# Designing a nanobody against metallopeptidase ImmA

The target is metallopeptidase ImmA from Lachnospiraceae.

Target sequence: MRKNQIKNTVNDLIETYGTRNPYLLASYLDVTIQYGDLGELQGCYMKIWDKKFIYINDRIEDDKLRDTVVAHELAHSIMHNEDYYFFSYGKQFQSNKTEIEAHTFAAELLIPDETIIEHPGYTLDQLSSLTGYAERLVSFKRL

Starting nanobody, numbered sequentially along the chain: EVQLVESGGGLVQAGGSLRLSCVASGITLSLRQMAWYRQPPGNERDWVATIVGSPTNYADSVKGRFTVSRDNAKNTLYLQMNSLEPEDTATYYCWDAMSDIWGQGTLVTVSS

Here is the predicted structure of the unmutated complex.
């Protein structure tokens, strides 16, 4: 999926449901979020028959990181066909393409265009400090 | 190589109980994403229960009657089946999500 198609998907969701909040979007889309000890994984998406589950490691203490993982797993539920996806920073469990798309979705959902437009000339480090999101996530945001 | 071996199946009367075991080798089961499925005779494989690290989830048809758990010391996944019904008759399989490996199955027959 191209980056402009992902941005359009995100914008359609926001228009349809009136929110950027990935927790509310999951609820509206009948995606269940559960918390627990996932070991080394930060998050996991599973589709079991007609039921969709996002699992979030309850050891994540940073709210912005948690929101990022939820948005990342939500992207798999909307855009990707496999019945399961695993996520942990620094580990590759699925193809680079599907993970790049999920990161792009999360960045587009969590970071409004206005944030970038209103801070021209800001570096990734400055945008990361401004938003509280990791530089890695900010790097996927495009206008 | 990952191997999963189910056991504990057999003939049981309706209302009875049975505990299935799935012994793993080639992986450590602790906190892994695993599931139980079943295949009734002449039908497709149905989802029964999932354990994803600590969280568990159950198919509506078995919720409250079946419990999935694991014993890390024995590297074994369990399915405790209570209040069994004839409709629970199936071959039961364990599955590891990360490796996409299935066991050979164990047959459970529930008589009326």
């Amino acid at each position: 999926m191209r980056k402009n198609q992902i941005k359009n998907t995100v914008n359609d969701l926001i228009e349809t449901y009136g929110t950027r909040n990935p927790y509310l979007l999951a609820s509206y889309l009948d995606v269940t979020i559960q918390y627990g000890d996932l070991g080394e994984l930060q998050g996991c998406y599973m589709k079991i028959w007609d039921k969709k589950f996002i699992y979030i490691n309850d050891r994540i203490e940073d709210d912005k990181l948690r929101d990022t993982v939820v948005a990342h797993e939500l992207a798999h539920s909307i855009m990707h066909n496999e019945d399961y996806y695993f996520f942990s920073y620094g580990k590759q469990f699925q193809s680079n393409k599907t993970e790049i798309e999920a990161h792009t979705f999360a960045a587009e959902l969590l970071i409004p265009d206005e944030t970038i437009i209103e801070h021209p000339g800001y570096t990734l480090d400055q945008l990361s400090s401004l938003t509280g999101y990791a530089e890695r996530l900010v790097s996927f945001k495009r206008l | 190589e990952v191997q999963l071996v189910e056991s504990g199946g057999g003939l049981v009367q309706a209302g009875g109980s049975l505990r299935l075991s799935c012994v793993a080798s080639g992986i450590t089961l602790s906190l892994r994403q695993m599931a139980w499925y079943r295949q009734p005779p002449g039908n497709e494989r149905d989802w029964v229960a999932t354990i994803v690290g600590s969280p568990t989830n159950y198919a509506d048809s078995v919720k409250g009657r079946f419990t999935v758990s694991r014993d890390n010391a024995k590297n074994t996944l369990y399915l405790q089946m209570n209040s069994l019904e004839p409709e629970d008759t199936a071959t039961y399989y364990c599955w590891d999500a990360m490796s996409d490996i299935w066991g050979q199955g164990t047959l459970v027959t529930v008589s009326s």

All structures and outcomes here are computed predictions, so experiments might show something different.

## The CDR3 and CDR1 loops

Evaluate M98F in the binder's CDR3: better binder, worse binder, or equivalent?

Prediction: A far worse binder. M98 rests against target F86 and F93, but the variant cannot be placed reliably on the target. A rigid ring may not fit where flexible methionine does. The starting nanobody remains the working design.

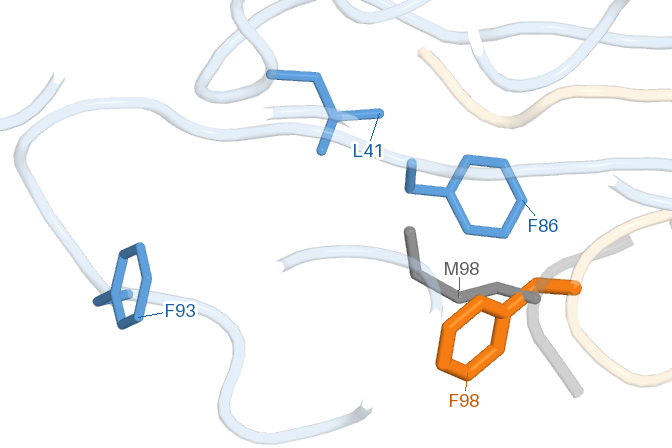
M98F near target L41, F86 and F93, with the old side chain gray, the new one orange and target residues blue. Throughout, dashed lines are the polar contacts of just the one model drawn; the text follows the consensus of the predictions, so the two can differ.

Could L31V in CDR1 weaken the interaction with the target?

Prediction: Yes, it likely weakens it. Binder L31 touches target loop residues D37 and G39, whereas the shorter valine reaches only G39. Losing D37 may explain the decline, and leucine stays.

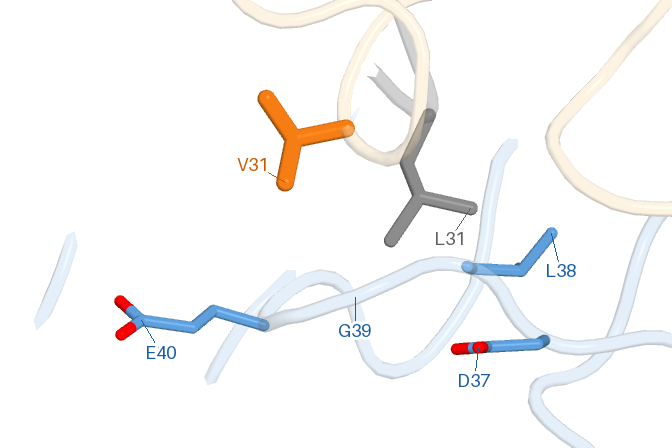
L31V beside target D37, L38, G39 and E40.

Does L31Y weaken or strengthen the binder's grip on the target?

Prediction: Neither, the modelled grip is essentially unchanged. Tyrosine keeps the contacts with target D37 and G39, adds L38 and hydrogen-bonds to R59, while binder Q33 and T50 reach target M46. Why these additions bring no gain is unclear, and the substitution is not kept.

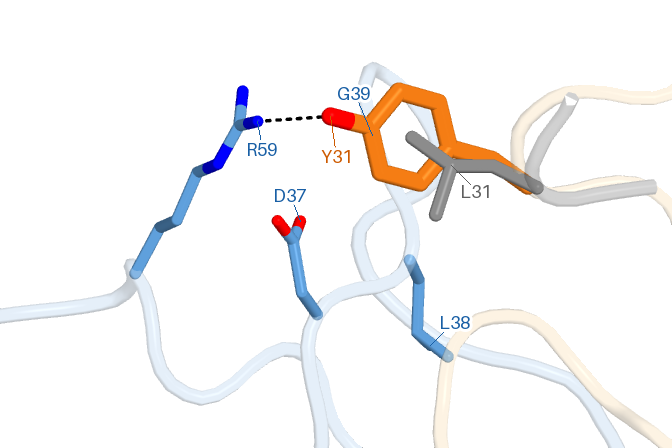
L31Y with target D37, L38, G39 and R59.

## CDR2 and neighbouring CDR1

Evaluate T50R in CDR2: better binder, worse binder, or equivalent?

Prediction: A far worse binder. T50 sits against I48 on a target strand, and with arginine no dependable complex emerges. A long, charged side chain probably suits this nonpolar spot poorly, so threonine stays.

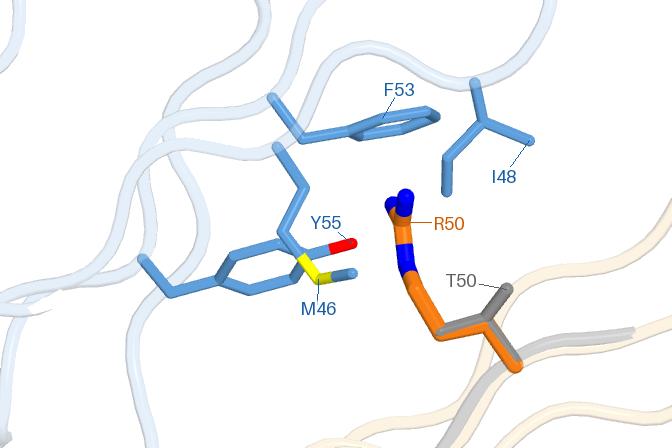
T50R overlaid on the working design's pose, with target M46, I48, F53 and Y55.

Could P55L in CDR2 weaken the interaction?

Prediction: Unlikely; it should stay similar. Binder P55 lies against target G36 and Y55, and leucine extends that contact to Q34 and Y35. The added surface may only offset the loss of proline's rigidity. The working design is unchanged.

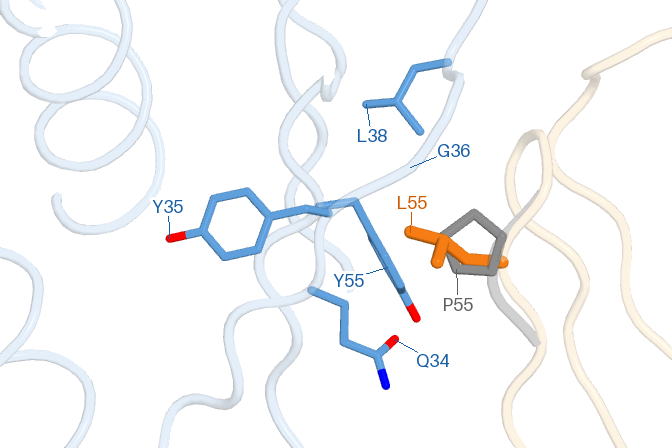
P55L with target Q34, Y35, G36 and Y55.

Does V52Y in CDR2 weaken or strengthen the grip?

Prediction: It is expected to weaken it greatly. Binder V52 meets the ring of target Y55, whereas the variant finds no convincing placement. Tyrosine is probably too large for the space, and valine stays.

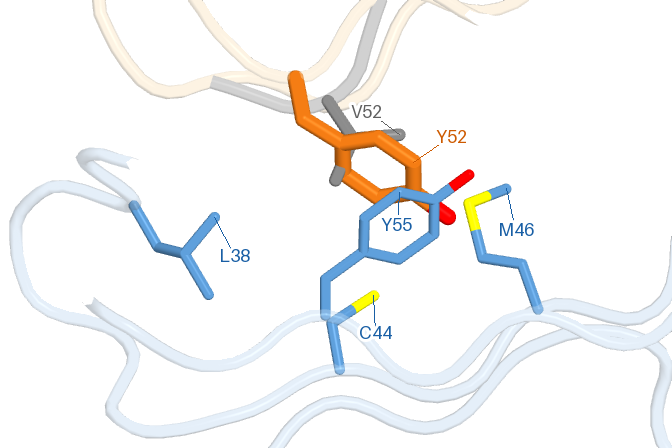
V52Y overlaid on the working design's pose, with target L38, C44, M46 and Y55.

Evaluate L31G/P55F, in CDR1 and CDR2: better binder, worse binder, or equivalent?

Prediction: A far worse binder. The original leucine touches target D37 and G39, and the proline touches G36 and Y55, but the variant's binding geometry is uncertain. Glycine removes a side chain while phenylalanine adds bulk. Either or both could be responsible, and neither is kept.

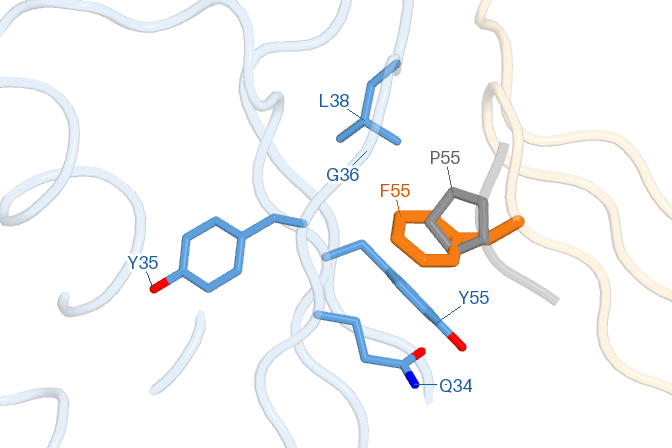
P55F with target Q34, Y35, G36 and Y55.

Could S54P in CDR2 weaken the interaction?

Prediction: Yes, it likely weakens it severely. Binder S54 hydrogen-bonds to the backbone of target D37 through both its own backbone and its side chain. Proline has neither an amide hydrogen nor a hydroxyl, which may be why no reliable complex is modelled. Serine stays.

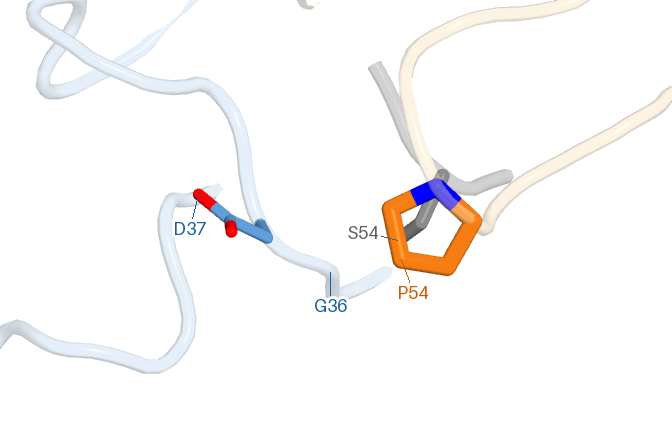
S54P overlaid on the working design's pose, with target G36 and D37.

## CDR1 and CDR3 against the target's loops and strands

Does L31H/D100R, in CDR1 and CDR3, weaken or strengthen the grip?

Prediction: It should strengthen it. Binder H31 retains leucine's contacts with target D37 and G39, adds L38 and hydrogen-bonds to D37. Binder D100 only grazes target Y84, whereas R100 forms a salt bridge with target E82. Both substitutions plausibly suit these acidic loops, but neither is tested alone. This variant becomes the working design.

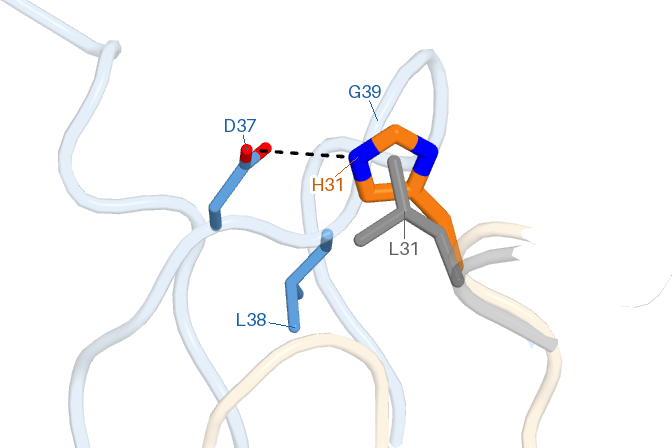
L31H beside target D37, L38 and G39.

Evaluate Q33T in CDR1: better binder, worse binder, or equivalent?

Prediction: A better binder. Glutamine touches target F86, while threonine settles against M46 and Y84 and hydrogen-bonds to the latter. Binder A97 replaces W95 in contacting target Y84, and binder R100 gains a salt bridge with target D83. The shorter side chain may let the surfaces fit more closely. Q33T is carried forward.

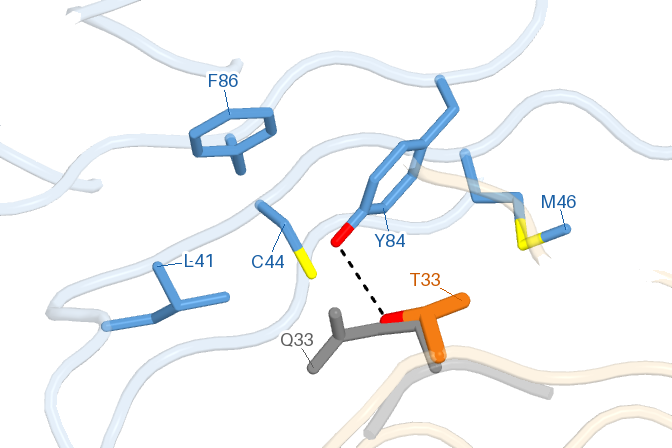
Q33T with target C44, M46, Y84 and F86.

Could W95L in CDR3 weaken the interaction?

Prediction: Unlikely; it should strengthen it. Binder W95 leans on target M46, while leucine merely brushes Y84, so the benefit probably arises elsewhere. Binder T50 now touches and hydrogen-bonds to target Y84. Binder T33 gains target F86 but loses M46 and its hydrogen bond to Y84, and binder W47 leaves target W49. Removing the bulky ring may permit this rearrangement. W95L joins the working design.

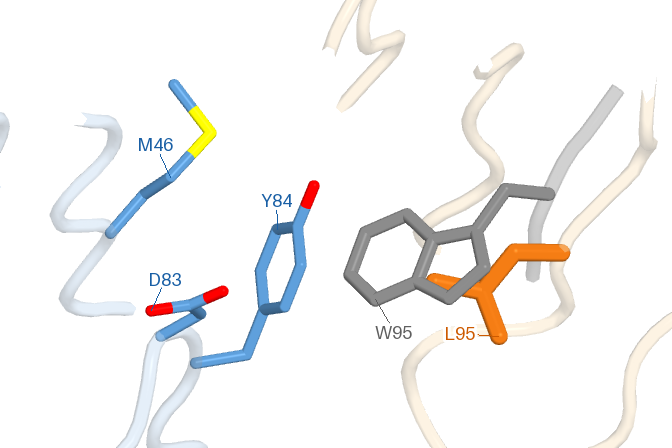
W95L with target M46, D83 and Y84.

## CDR2, CDR3 and the target's aromatic residues

Does N57D in CDR2 weaken or strengthen the grip?

Prediction: It is expected to strengthen it. Like asparagine, aspartate hydrogen-bonds to target Q34 and Y55 and rests on F53. Elsewhere, binder T50 loses its packing against target Y84 but keeps the hydrogen bond. These contacts do not explain the gain, though a charged acceptor may make stronger hydrogen bonds. N57D is kept.

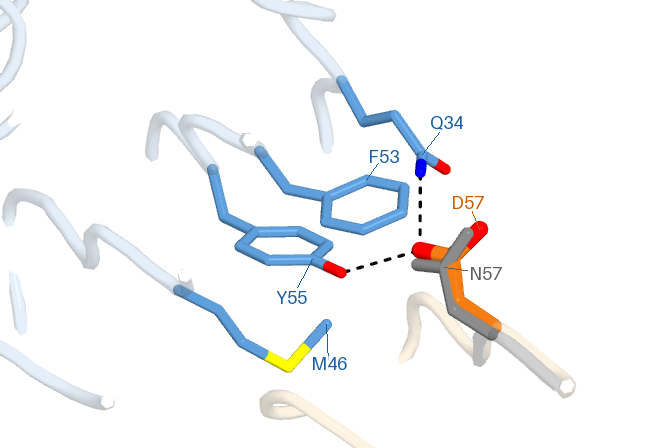
N57D with target Q34, M46, F53 and Y55.

Evaluate G53I in CDR2: better binder, worse binder, or equivalent?

Prediction: A far worse binder. G53 makes only glancing contact with target D37 and L38, yet the variant has no trustworthy placement. The loop may need glycine's small size or backbone freedom, and glycine stays.

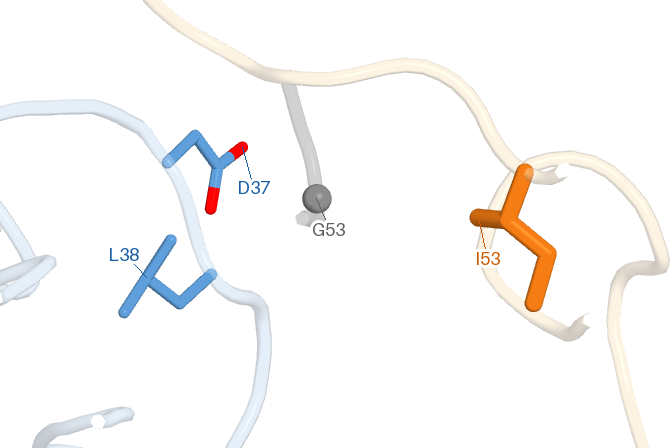
G53I overlaid on the working design's pose, with target D37 and L38.

Could M98R in CDR3 weaken the interaction?

Prediction: Unlikely; it should stay similar. Arginine preserves methionine's contacts with target F86 and F93 and adds a salt bridge to E40. Its flexible chain may fit where phenylalanine's ring does not, while the cost of shedding water may cancel the charge attraction. The working design keeps methionine.

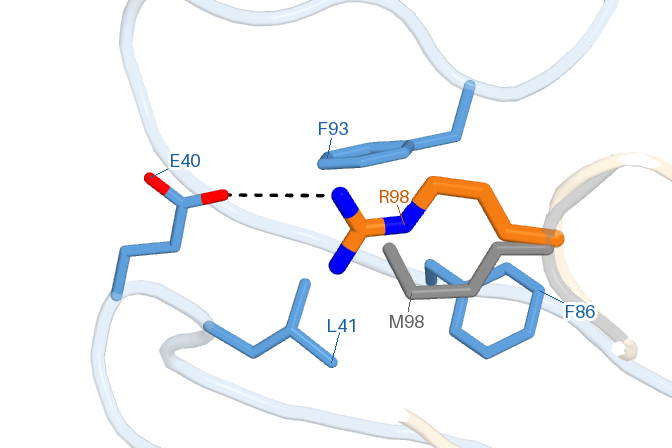
M98R with target E40, L41, F86 and F93.

Does T50N in CDR2 weaken or strengthen the grip?

Prediction: It should weaken it greatly. Asparagine still touches target M46 but loses threonine's hydrogen bond to Y84. Binder V52 gains contact with target M46 as binder W47 loses it, and binder L95 closes on target Y84. The missing hydrogen bond and altered shape probably outweigh these additions, so threonine stays.

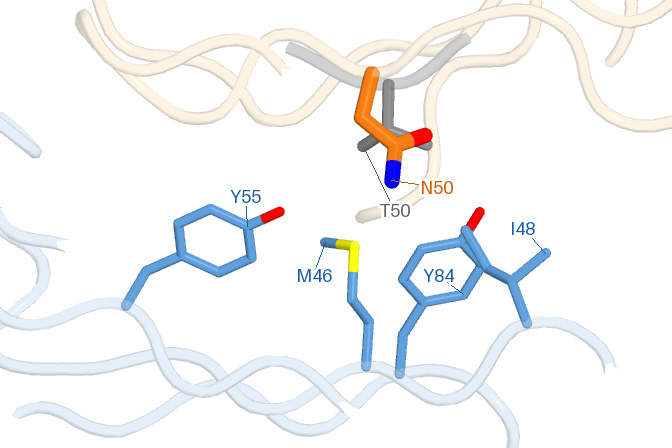
T50N with target M46, I48, Y55 and Y84.

## The whole interface

The best design carries L31H/Q33T/N57D/W95L/D100R. It is predicted to bind far better than the starting nanobody, and its interface is modelled with confidence.

Final sequence: EVQLVESGGGLVQAGGSLRLSCVASGITLSHRTMAWYRQPPGNERDWVATIVGSPTDYADSVKGRFTVSRDNAKNTLYLQMNSLEPEDTATYYCLDAMSRIWGQGTLVTVSS

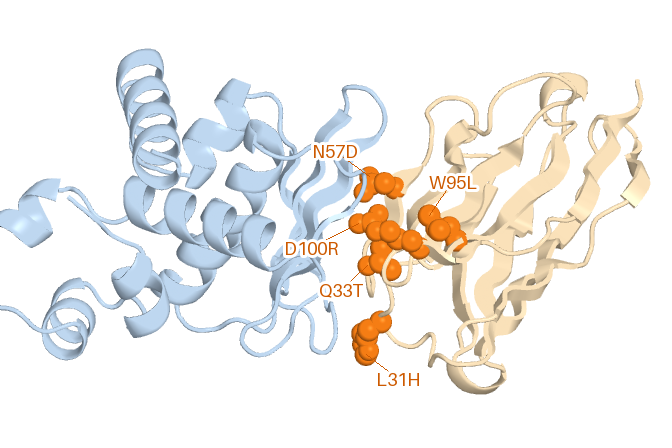
The final complex, with the target pale blue, the binder pale orange and side chains that differ from the start as orange spheres.

The predictions favor a compact CDR2 against the target's strands and adjoining loop. Binder T50 offers a hydroxyl to target Y84, binder V52 and P55 provide modest nonpolar surfaces for target Y55, and binder S54 bonds to the backbone of target D37. At binder position 57, aspartate is favored over asparagine as a partner for target Q34 and Y55.

Around target Y84 and F86, they favor the smaller binder residues T33 and L95, with a long, flexible side chain at 98. Binder H31 and R100 are favored as a pair, ending with hydrogen bonds to target D37 and the Y84 backbone respectively, although the earlier R100 salt bridges do not persist. In the binder's framework, Y37 hydrogen-bonds to target Y84, W47 covers target M46 and I48, and D60 pairs with target K51, though none of the three is varied.

The predictions argue against arginine or asparagine at binder position 50, added bulk at 52 or 53, proline at 54, phenylalanine at 98, valine at 31 and the L31G/P55F combination. They favor a close fit over extra contacts alone.